# Side chains at the interface of a minibinder and a DUF6145 family protein

A phenylalanine near the C-terminus of the target, a bacterial DUF6145 family protein, is the landmark of this binding site. It sits toward one end of a largely hydrophobic helix face, with acidic residues at the other end and loops alongside.

Target sequence: MYQDKVTLCGSNAYEKKYYLNPDFSGLPEQIKQELQIACVLFTAEVGGVLTLEFDEEGKLNFVTHVEDNDFFYDEIGSELMIKKLRQEKQDFWESLELYYKIFLLGEDEV

Starting design, a helical minibinder of 73 residues: NPEEEKEKIIAEVMEEVFQQGVEEGLTPSNLIKLKILLSLMAGNIKKNGILKFSRRDIRREAEEILRALKENQ

Modelled complex:
Amino acid sequence: MYQDKVTLCGSNAYEKKYYLNPDFSGLPEQIKQELQIACVLFTAEVGGVLTLEFDEEGKLNFVTHVEDNDFFYDEIGSELMIKKLRQEKQDFWESLELYYKIFLLGEDEV
Amino acid sequence: NPEEEKEKIIAEVMEEVFQQGVEEGLTPSNLIKLKILLSLMAGNIKKNGILKFSRRDIRREAEEILRALKENQ
Repeated sequence: MYQDKVTLCGSNAYEKKYYLNPDFSGLPEQIKQELQIACVLFTAEVGGVLTLEFDEEGKLNFVTHVEDNDFFYDEIGSELMIKKLRQEKQDFWESLELYYKIFLLGEDEV
Repeated sequence: NPEEEKEKIIAEVMEEVFQQGVEEGLTPSNLIKLKILLSLMAGNIKKNGILKFSRRDIRREAEEILRALKENQ
């Protein structure tokens, strides 16, 4: 039985840092690199912070956060870029979701 | 070297299941997903206890992935 949300990774353009949840450190290196590239390129183009999270149903959500003093953040542009990122890498995201549902969501121990 | 032999078995099983997906007529999109999912499964097996899985167990888990993809075609 798994909790509400599980962070996969995130990129922070304010600090120029990328985070991968250590629970996912065992992913194949090519997969981890593809995650990092996608997240870092997104925040380099759009700014702000992007966090990828699995919800309780196993869907991968793209969550943005913007600091209060960021007057240059383009909220409409970021929404369009998220839709583009989802569509361009649809097989990749769907594979991660199915993997999570099959192997992680149903096997968590309390 | 038991770990190298186990990794060889994992790779062999994943290749066998991928070829089965080709033979069973998976779409190009589902073959891409199959390759990604098999890679993810292989990484998880290597992380979580290589001695827990027989060849038969690895094959059964990989075939579940194939079955799930076919149901979406």

All structures and binding effects described here are computed predictions, and none has been measured.

The starting design meets the target mainly through its second helix. Binder Ser29, Ile32 and Lys33 face the acidic patch of target Asp91 and Glu94. Binder Ile36, Leu37 and Leu40 cover the middle of the site, around target Ser95 and Tyr99. The landmark, target Phe103, touches binder Met41 and, from the third helix, Ile65. Each variant is built on and compared with the current lead, meaning the best design up to that point.

## Asn44 to Phe

Under Asn44 to Phe, the interface with the target is predicted to become weaker. In the starting design, Asn44 on the binder's second helix forms a hydrogen bond with target Tyr99. A phenylalanine side chain cannot make that bond, which may matter in this setting. The variant has no reliable bound structure, however, so the position of the ring is unknown. The starting design remains the current lead.

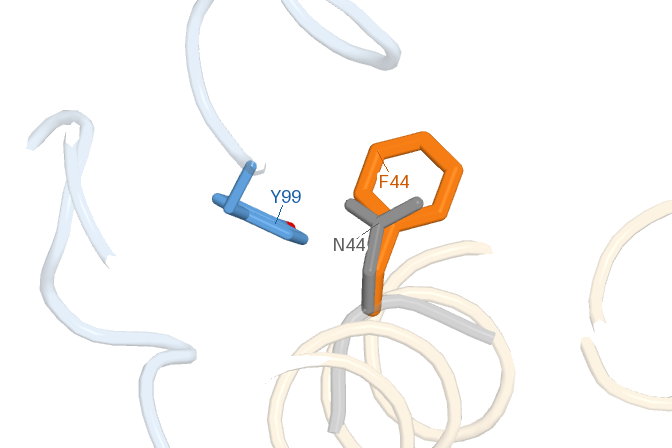
Binder Asn44 to Phe near target Tyr99, with the variant overlaid on the earlier design's pose, the old side chain in gray, the new one in orange and the target residue in blue. Throughout, dashed lines are the polar contacts of just the one model drawn; the text follows the consensus of the predictions, so the two can differ.

## Glu61 to Met

The Glu61 to Met variant is assessed here, and its predicted binding is far stronger than that of the current lead. Glu61, on the binder's third helix, only grazes target Phe103, whereas methionine rests against the ring. The likely benefit is that a flexible, nonpolar side chain covers an aromatic surface better than a carboxylate, which prefers to stay in water. Binder Lys47 loses its contact with target Gly26, evidently an affordable loss. Met61 is carried forward.

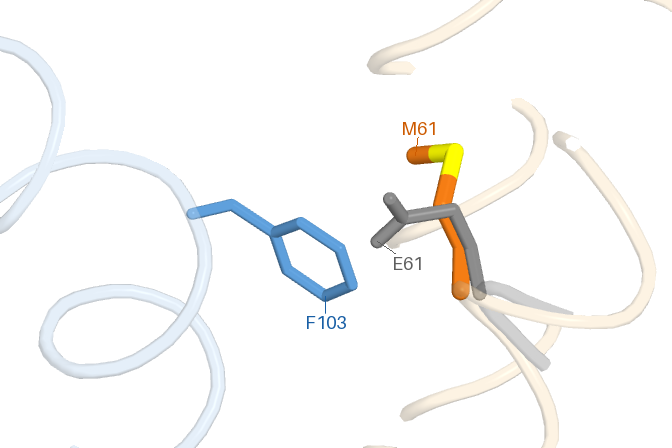
Binder Glu61 to Met beside target Phe103.

## Ile36 to His and Leu40 to Ile

The predicted change in binding for Ile36 to His with Leu40 to Ile is a large decrease. Both positions lie on the binder's second helix, where Ile36 leans on target Ser95 and Leu40 sits among target Ile31, Leu96 and Tyr99. The variant cannot be placed on the target with confidence. Histidine brings a polar ring into the middle of the interface, and isoleucine moves the side-chain branch next to the backbone. Either could disturb the fit, and this pair does not separate their effects. Neither mutation is kept.

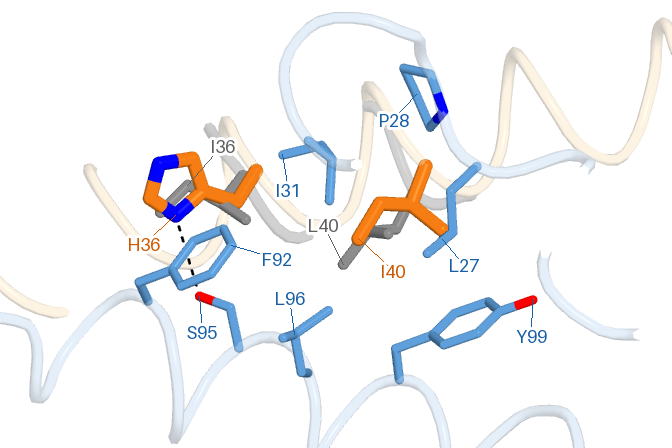
Binder Ile36 to His and Leu40 to Ile, with target residues including Ile31, Ser95, Leu96 and Tyr99.

## Ile65 to Leu

With Ile65 to Leu, the modelled interface becomes much weaker. This position on the binder's third helix touches target Phe103 both before and after the mutation, so the contacts do not explain the loss. The two side chains have the same size and differ in branching, which suggests that exact shape matters here. Ile65 stays.

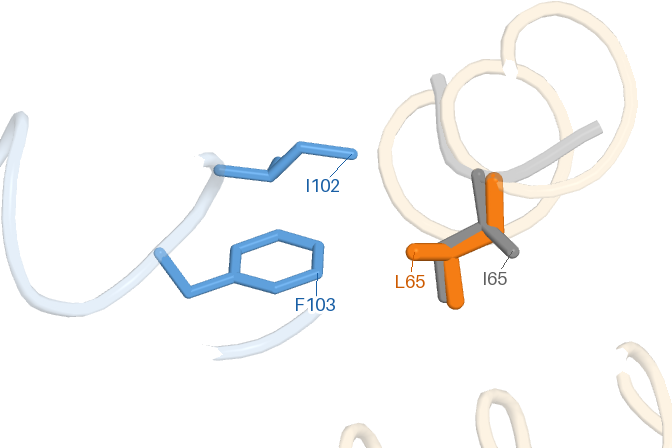
Binder Ile65 to Leu next to target Ile102 and Phe103.

## Ile36 to Ser

For the Ile36 to Ser variant, computed binding is far weaker than that of the current lead. Binder Ile36 lies against target Ser95, and with serine in its place no dependable bound arrangement emerges. A serine facing a serine might look like a chance for a hydrogen bond, but the mutation also removes most of the side chain's nonpolar bulk. That bulk probably helps seat the second helix, and Ile36 is retained.

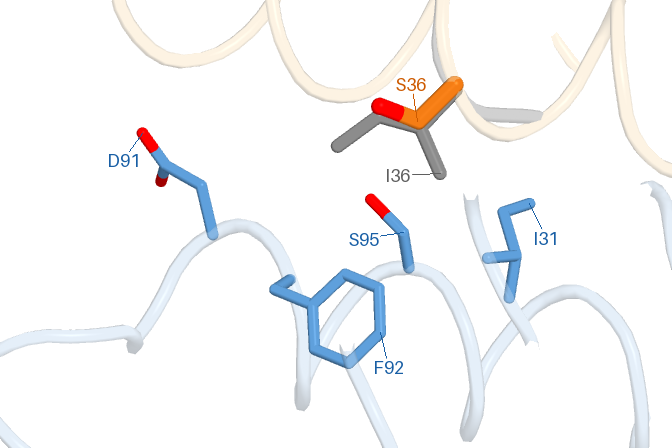
Binder Ile36 to Ser, overlaid on the earlier design's pose, with target Ile31, Asp91, Phe92 and Ser95.

## Leu40 to Val

The expected effect of Leu40 to Val on binding is a large decrease. Binder Leu40 reaches target Ile31, Leu96 and Tyr99. Valine keeps Tyr99 and touches target Leu27, but gives up the other two. Elsewhere, binder Met41 loses target Phe103, while binder Lys47 regains target Gly26. Valine is one carbon smaller and seems too short to fill this hydrophobic recess, perhaps shifting the helix as a result. The mutation is dropped.

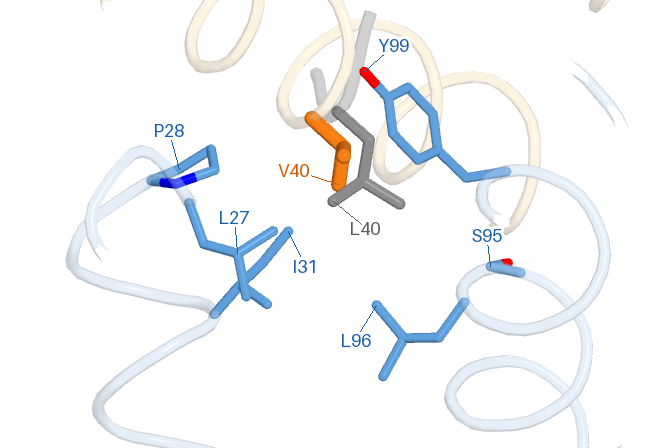
Binder Leu40 to Val among target Leu27, Pro28, Ile31, Ser95, Leu96 and Tyr99.

## Ile32 to Arg and Glu64 to Lys

Under Ile32 to Arg and Glu64 to Lys together, the interface is predicted to become stronger. On the binder's second helix, Ile32 presents a nonpolar side chain to target Asp91, and arginine turns that contact into a salt bridge. On the third helix, position 64 lies against target Ile102 as either glutamate or lysine.

Both mutations make the binder more positive, which plausibly suits a site with acidic residues at each end. The salt bridge is the more visible change, but neither mutation is tested alone, so the gain belongs to the pair. Both are carried forward alongside Met61.

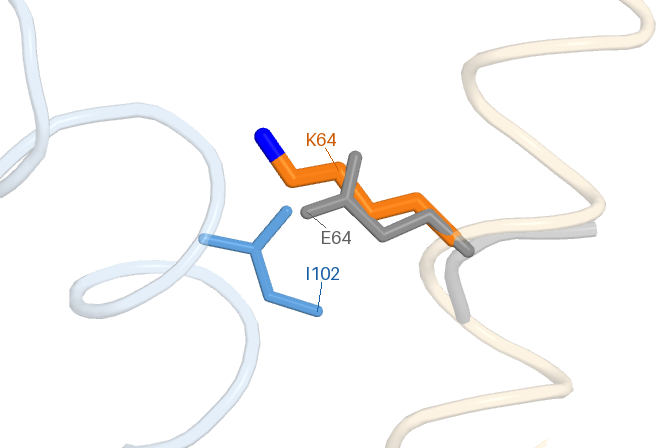
Binder Glu64 to Lys beside target Ile102.

## Leu40 to Phe

In the case of Leu40 to Phe, predicted binding falls far below that of the current lead. Leucine at this binder position fits among target Ile31, Leu96 and Tyr99, while the phenylalanine variant yields no trustworthy model of the complex. Hydrophobic character alone is apparently insufficient, and a broad, rigid ring may be more than the recess can accommodate. Leu40 stays.

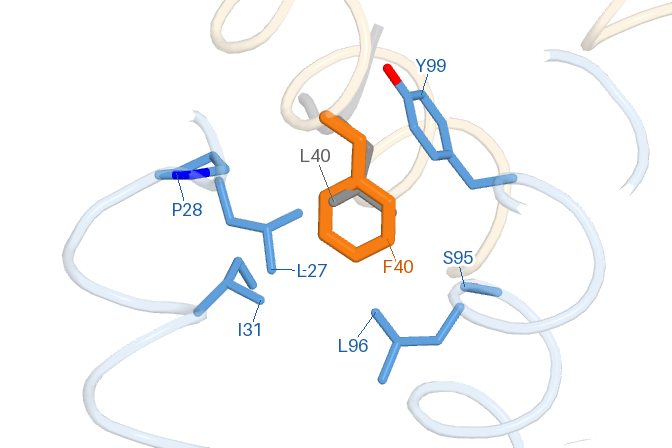
Binder Leu40 to Phe, with target Ile31, Leu96, Tyr99 and their neighbors.

## Ile36 to His and Leu37 to Tyr

The computed change in binding for Ile36 to His with Leu37 to Tyr is a steep drop. In the current lead, both binder residues touch target Ser95, and Leu37 also meets target Leu98 and Tyr99. The variant's placement is too uncertain to assign new contacts. Two polar rings may be a poor substitute for aliphatic side chains at the center of the interface. His36 has now appeared in two unfavorable pairs, which makes it suspect, but its effect cannot be separated from that of Tyr37. Neither is adopted.

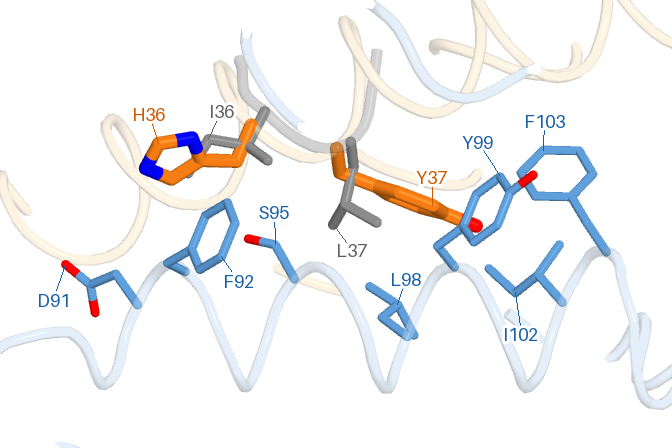
Binder Ile36 to His and Leu37 to Tyr, with target residues including Phe92, Ser95, Leu98 and Tyr99.

## Leu40 to Met

With Leu40 to Met, the interface is expected to become neither stronger nor weaker. Methionine preserves the contacts with target Ile31, Leu96 and Tyr99 and adds target Leu27, Pro28 and Ser95. Binder Lys47 also picks up target Gly26. A long, flexible chain can presumably reach where valine cannot and bend where phenylalanine cannot. Touching more residues brings no predicted advantage, though, and the current lead keeps leucine.

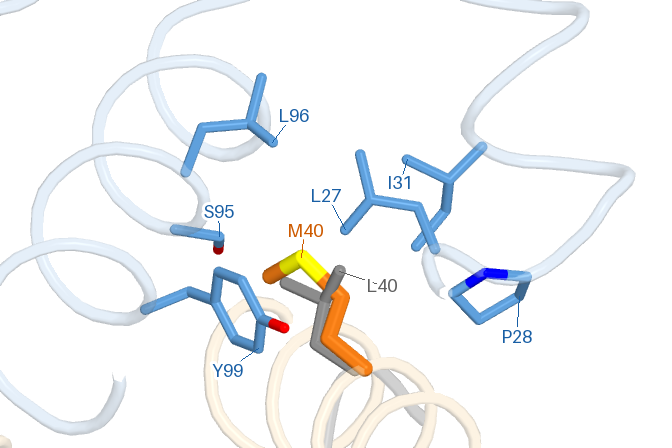
Binder Leu40 to Met among target Leu27, Pro28, Ile31, Ser95, Leu96 and Tyr99.

## Asn44 to Phe, alongside Arg32, Met61 and Lys64

Asn44 to Phe is assessed here in a different background, and its predicted binding is stronger than that of the current lead. Binder Asn44 now rests against target Tyr99 without the hydrogen bond seen in the starting design. Phenylalanine trades that contact for target Phe103 and Leu104, both natural partners for a nonpolar ring.

The same mutation is unfavorable in the starting design, so its value depends on the surrounding sequence. There may now be less to lose by removing asparagine, or binder Met61 may help organize the cluster around target Phe103. No variant distinguishes these explanations. Phe44 is carried forward.

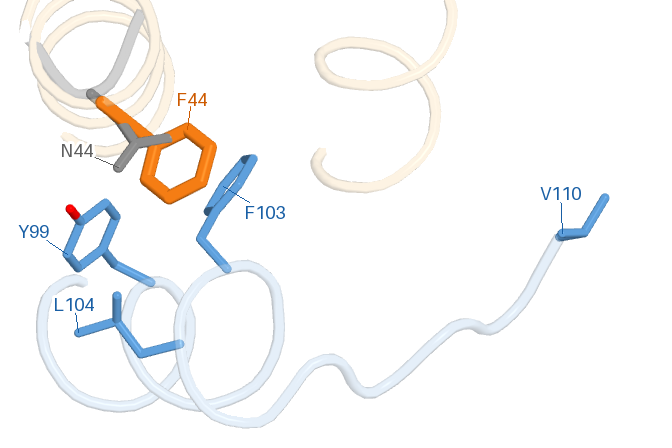
Binder Asn44 to Phe with target Tyr99, Phe103, Leu104 and Val110.

## Arg67 to Met

The predicted change in binding for Arg67 to Met is essentially none. Neither side chain at this position on the binder's third helix makes a lasting contact with the target, which is probably why removing the charge matters so little. Arg67 is retained.

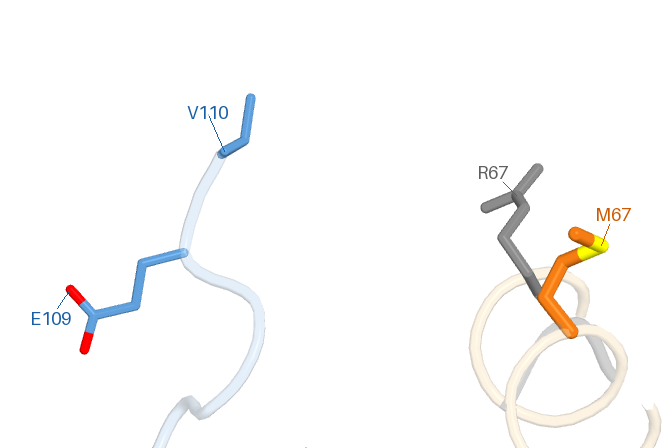
Binder Arg67 to Met, shown with target Glu109 and Val110.

## Phe44 to Tyr

Under Phe44 to Tyr, the modelled interface stays about as strong as before. Tyrosine at this binder position keeps the contact with target Phe103 but loses the one with target Leu104. This suggests that the contact between aromatic rings is the more important of the two, and that the added hydroxyl is tolerated. Phe44 stays.

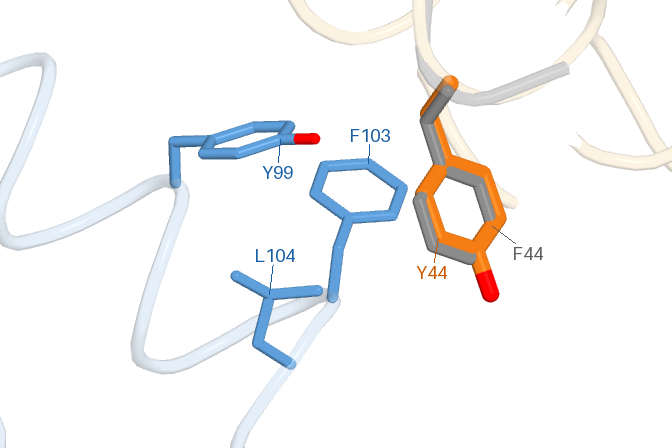
Binder Phe44 to Tyr near target Tyr99, Phe103 and Leu104.

## Thr27 to Ser

For the Thr27 to Ser variant, computed binding is on par with that of the current lead. The residue sits in a binder loop and has no persistent target contact in either form. Removing a methyl group while keeping the hydroxyl likely changes little there, and Thr27 is kept.

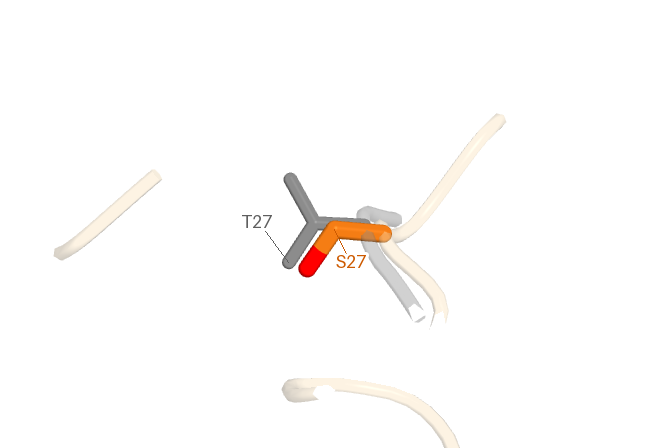
Binder Thr27 to Ser, with no target residue near enough to be drawn.

## Lys47 to Gln

The expected effect of Lys47 to Gln on binding is negligible. In the current lead, Lys47 on the binder's second helix forms a hydrogen bond to the backbone of target Asp23. Glutamine bonds to that backbone too, so the positive charge appears dispensable. The current lead is unchanged.

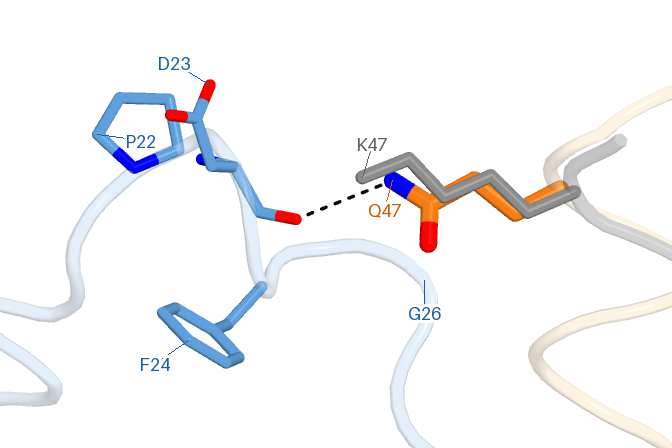
Binder Lys47 to Gln beside target Pro22, Asp23, Phe24 and Gly26.

## Lys47 to Ala and Glu71 to Phe

With Lys47 to Ala and Glu71 to Phe, the interface is predicted to hold roughly the same strength. Binder Ala47 gives up the hydrogen bond to target Asp23 and only brushes target Gly26. On the binder's third helix, Glu71 lies near the similarly charged target Glu109, and phenylalanine removes that pairing while making slight contact with target Val110. Binder Lys64 also gains a contact with target Asp108. A lost bond and a relieved repulsion may cancel, or both may simply be minor. Neither mutation is kept.

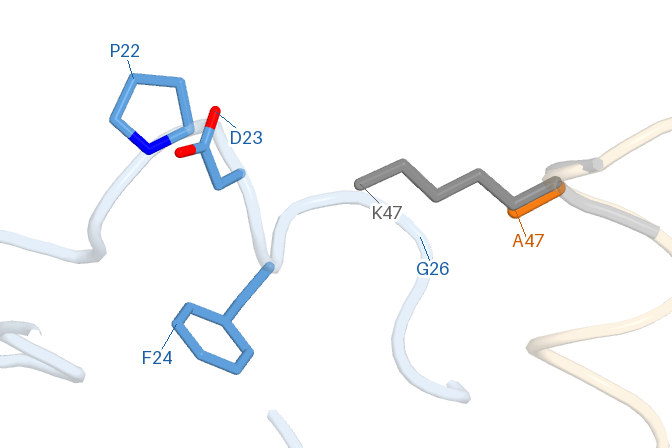
Binder Lys47 to Ala beside target Pro22, Asp23, Phe24 and Gly26.

## Ile32 to Arg, Asn44 to Phe, Glu61 to Met and Glu64 to Lys combined

The best design overall carries these four mutations. Its predicted binding is far stronger than that of the starting design, and its interface is modelled with confidence.

Final sequence: NPEEEKEKIIAEVMEEVFQQGVEEGLTPSNLRKLKILLSLMAGFIKKNGILKFSRRDIRRMAEKILRALKENQ

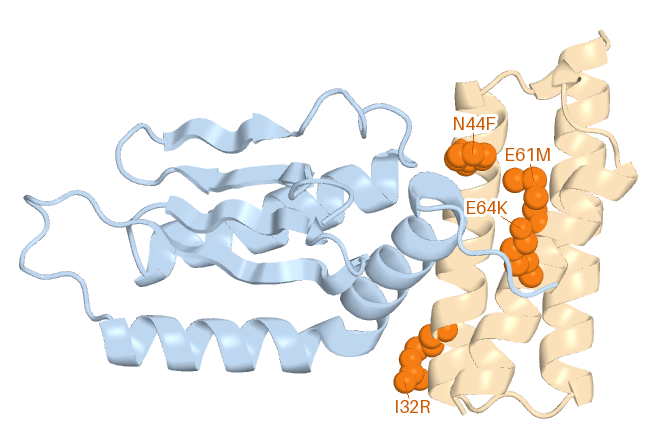
The whole final complex, with the target in pale blue, the binder in pale orange and the side chains that differ from the starting design as orange spheres.

## What this target wants from a binder

At the center, the predictions favor aliphatic side chains on the binder's second helix: Ile36 against target Phe92 and Ser95, Leu37 against target Ser95, Leu98 and Tyr99, and Leu40 among target Ile31, Leu96 and Tyr99. Methionine serves about as well as leucine at position 40. From the third helix, binder Ala68 and Leu69 also cover target Leu98, though neither is varied.

Around target Phe103, the predictions favor a nonpolar cluster of binder Met41, Met61, Ile65 and an aromatic residue at 44. Methionine at 61 gives the largest predicted gain. Phenylalanine at 44 helps in the design that already has Arg32, Met61 and Lys64, and tyrosine is comparable there.

At the acidic end, the favored design pairs binder Arg32 and Ser29 with target Asp91, and binder Lys33 with target Glu94. The support for Arg32 is shared with binder Lys64, which lies against target Ile102. Binder positions 27, 47, 67 and 71 appear tolerant of the mutations tried.

The predictions argue against serine at binder position 36, valine or phenylalanine at 40, leucine at 65, and His36 combined with either Ile40 or Tyr37. In this hydrophobic center, even a seemingly conservative mutation can carry a large predicted cost.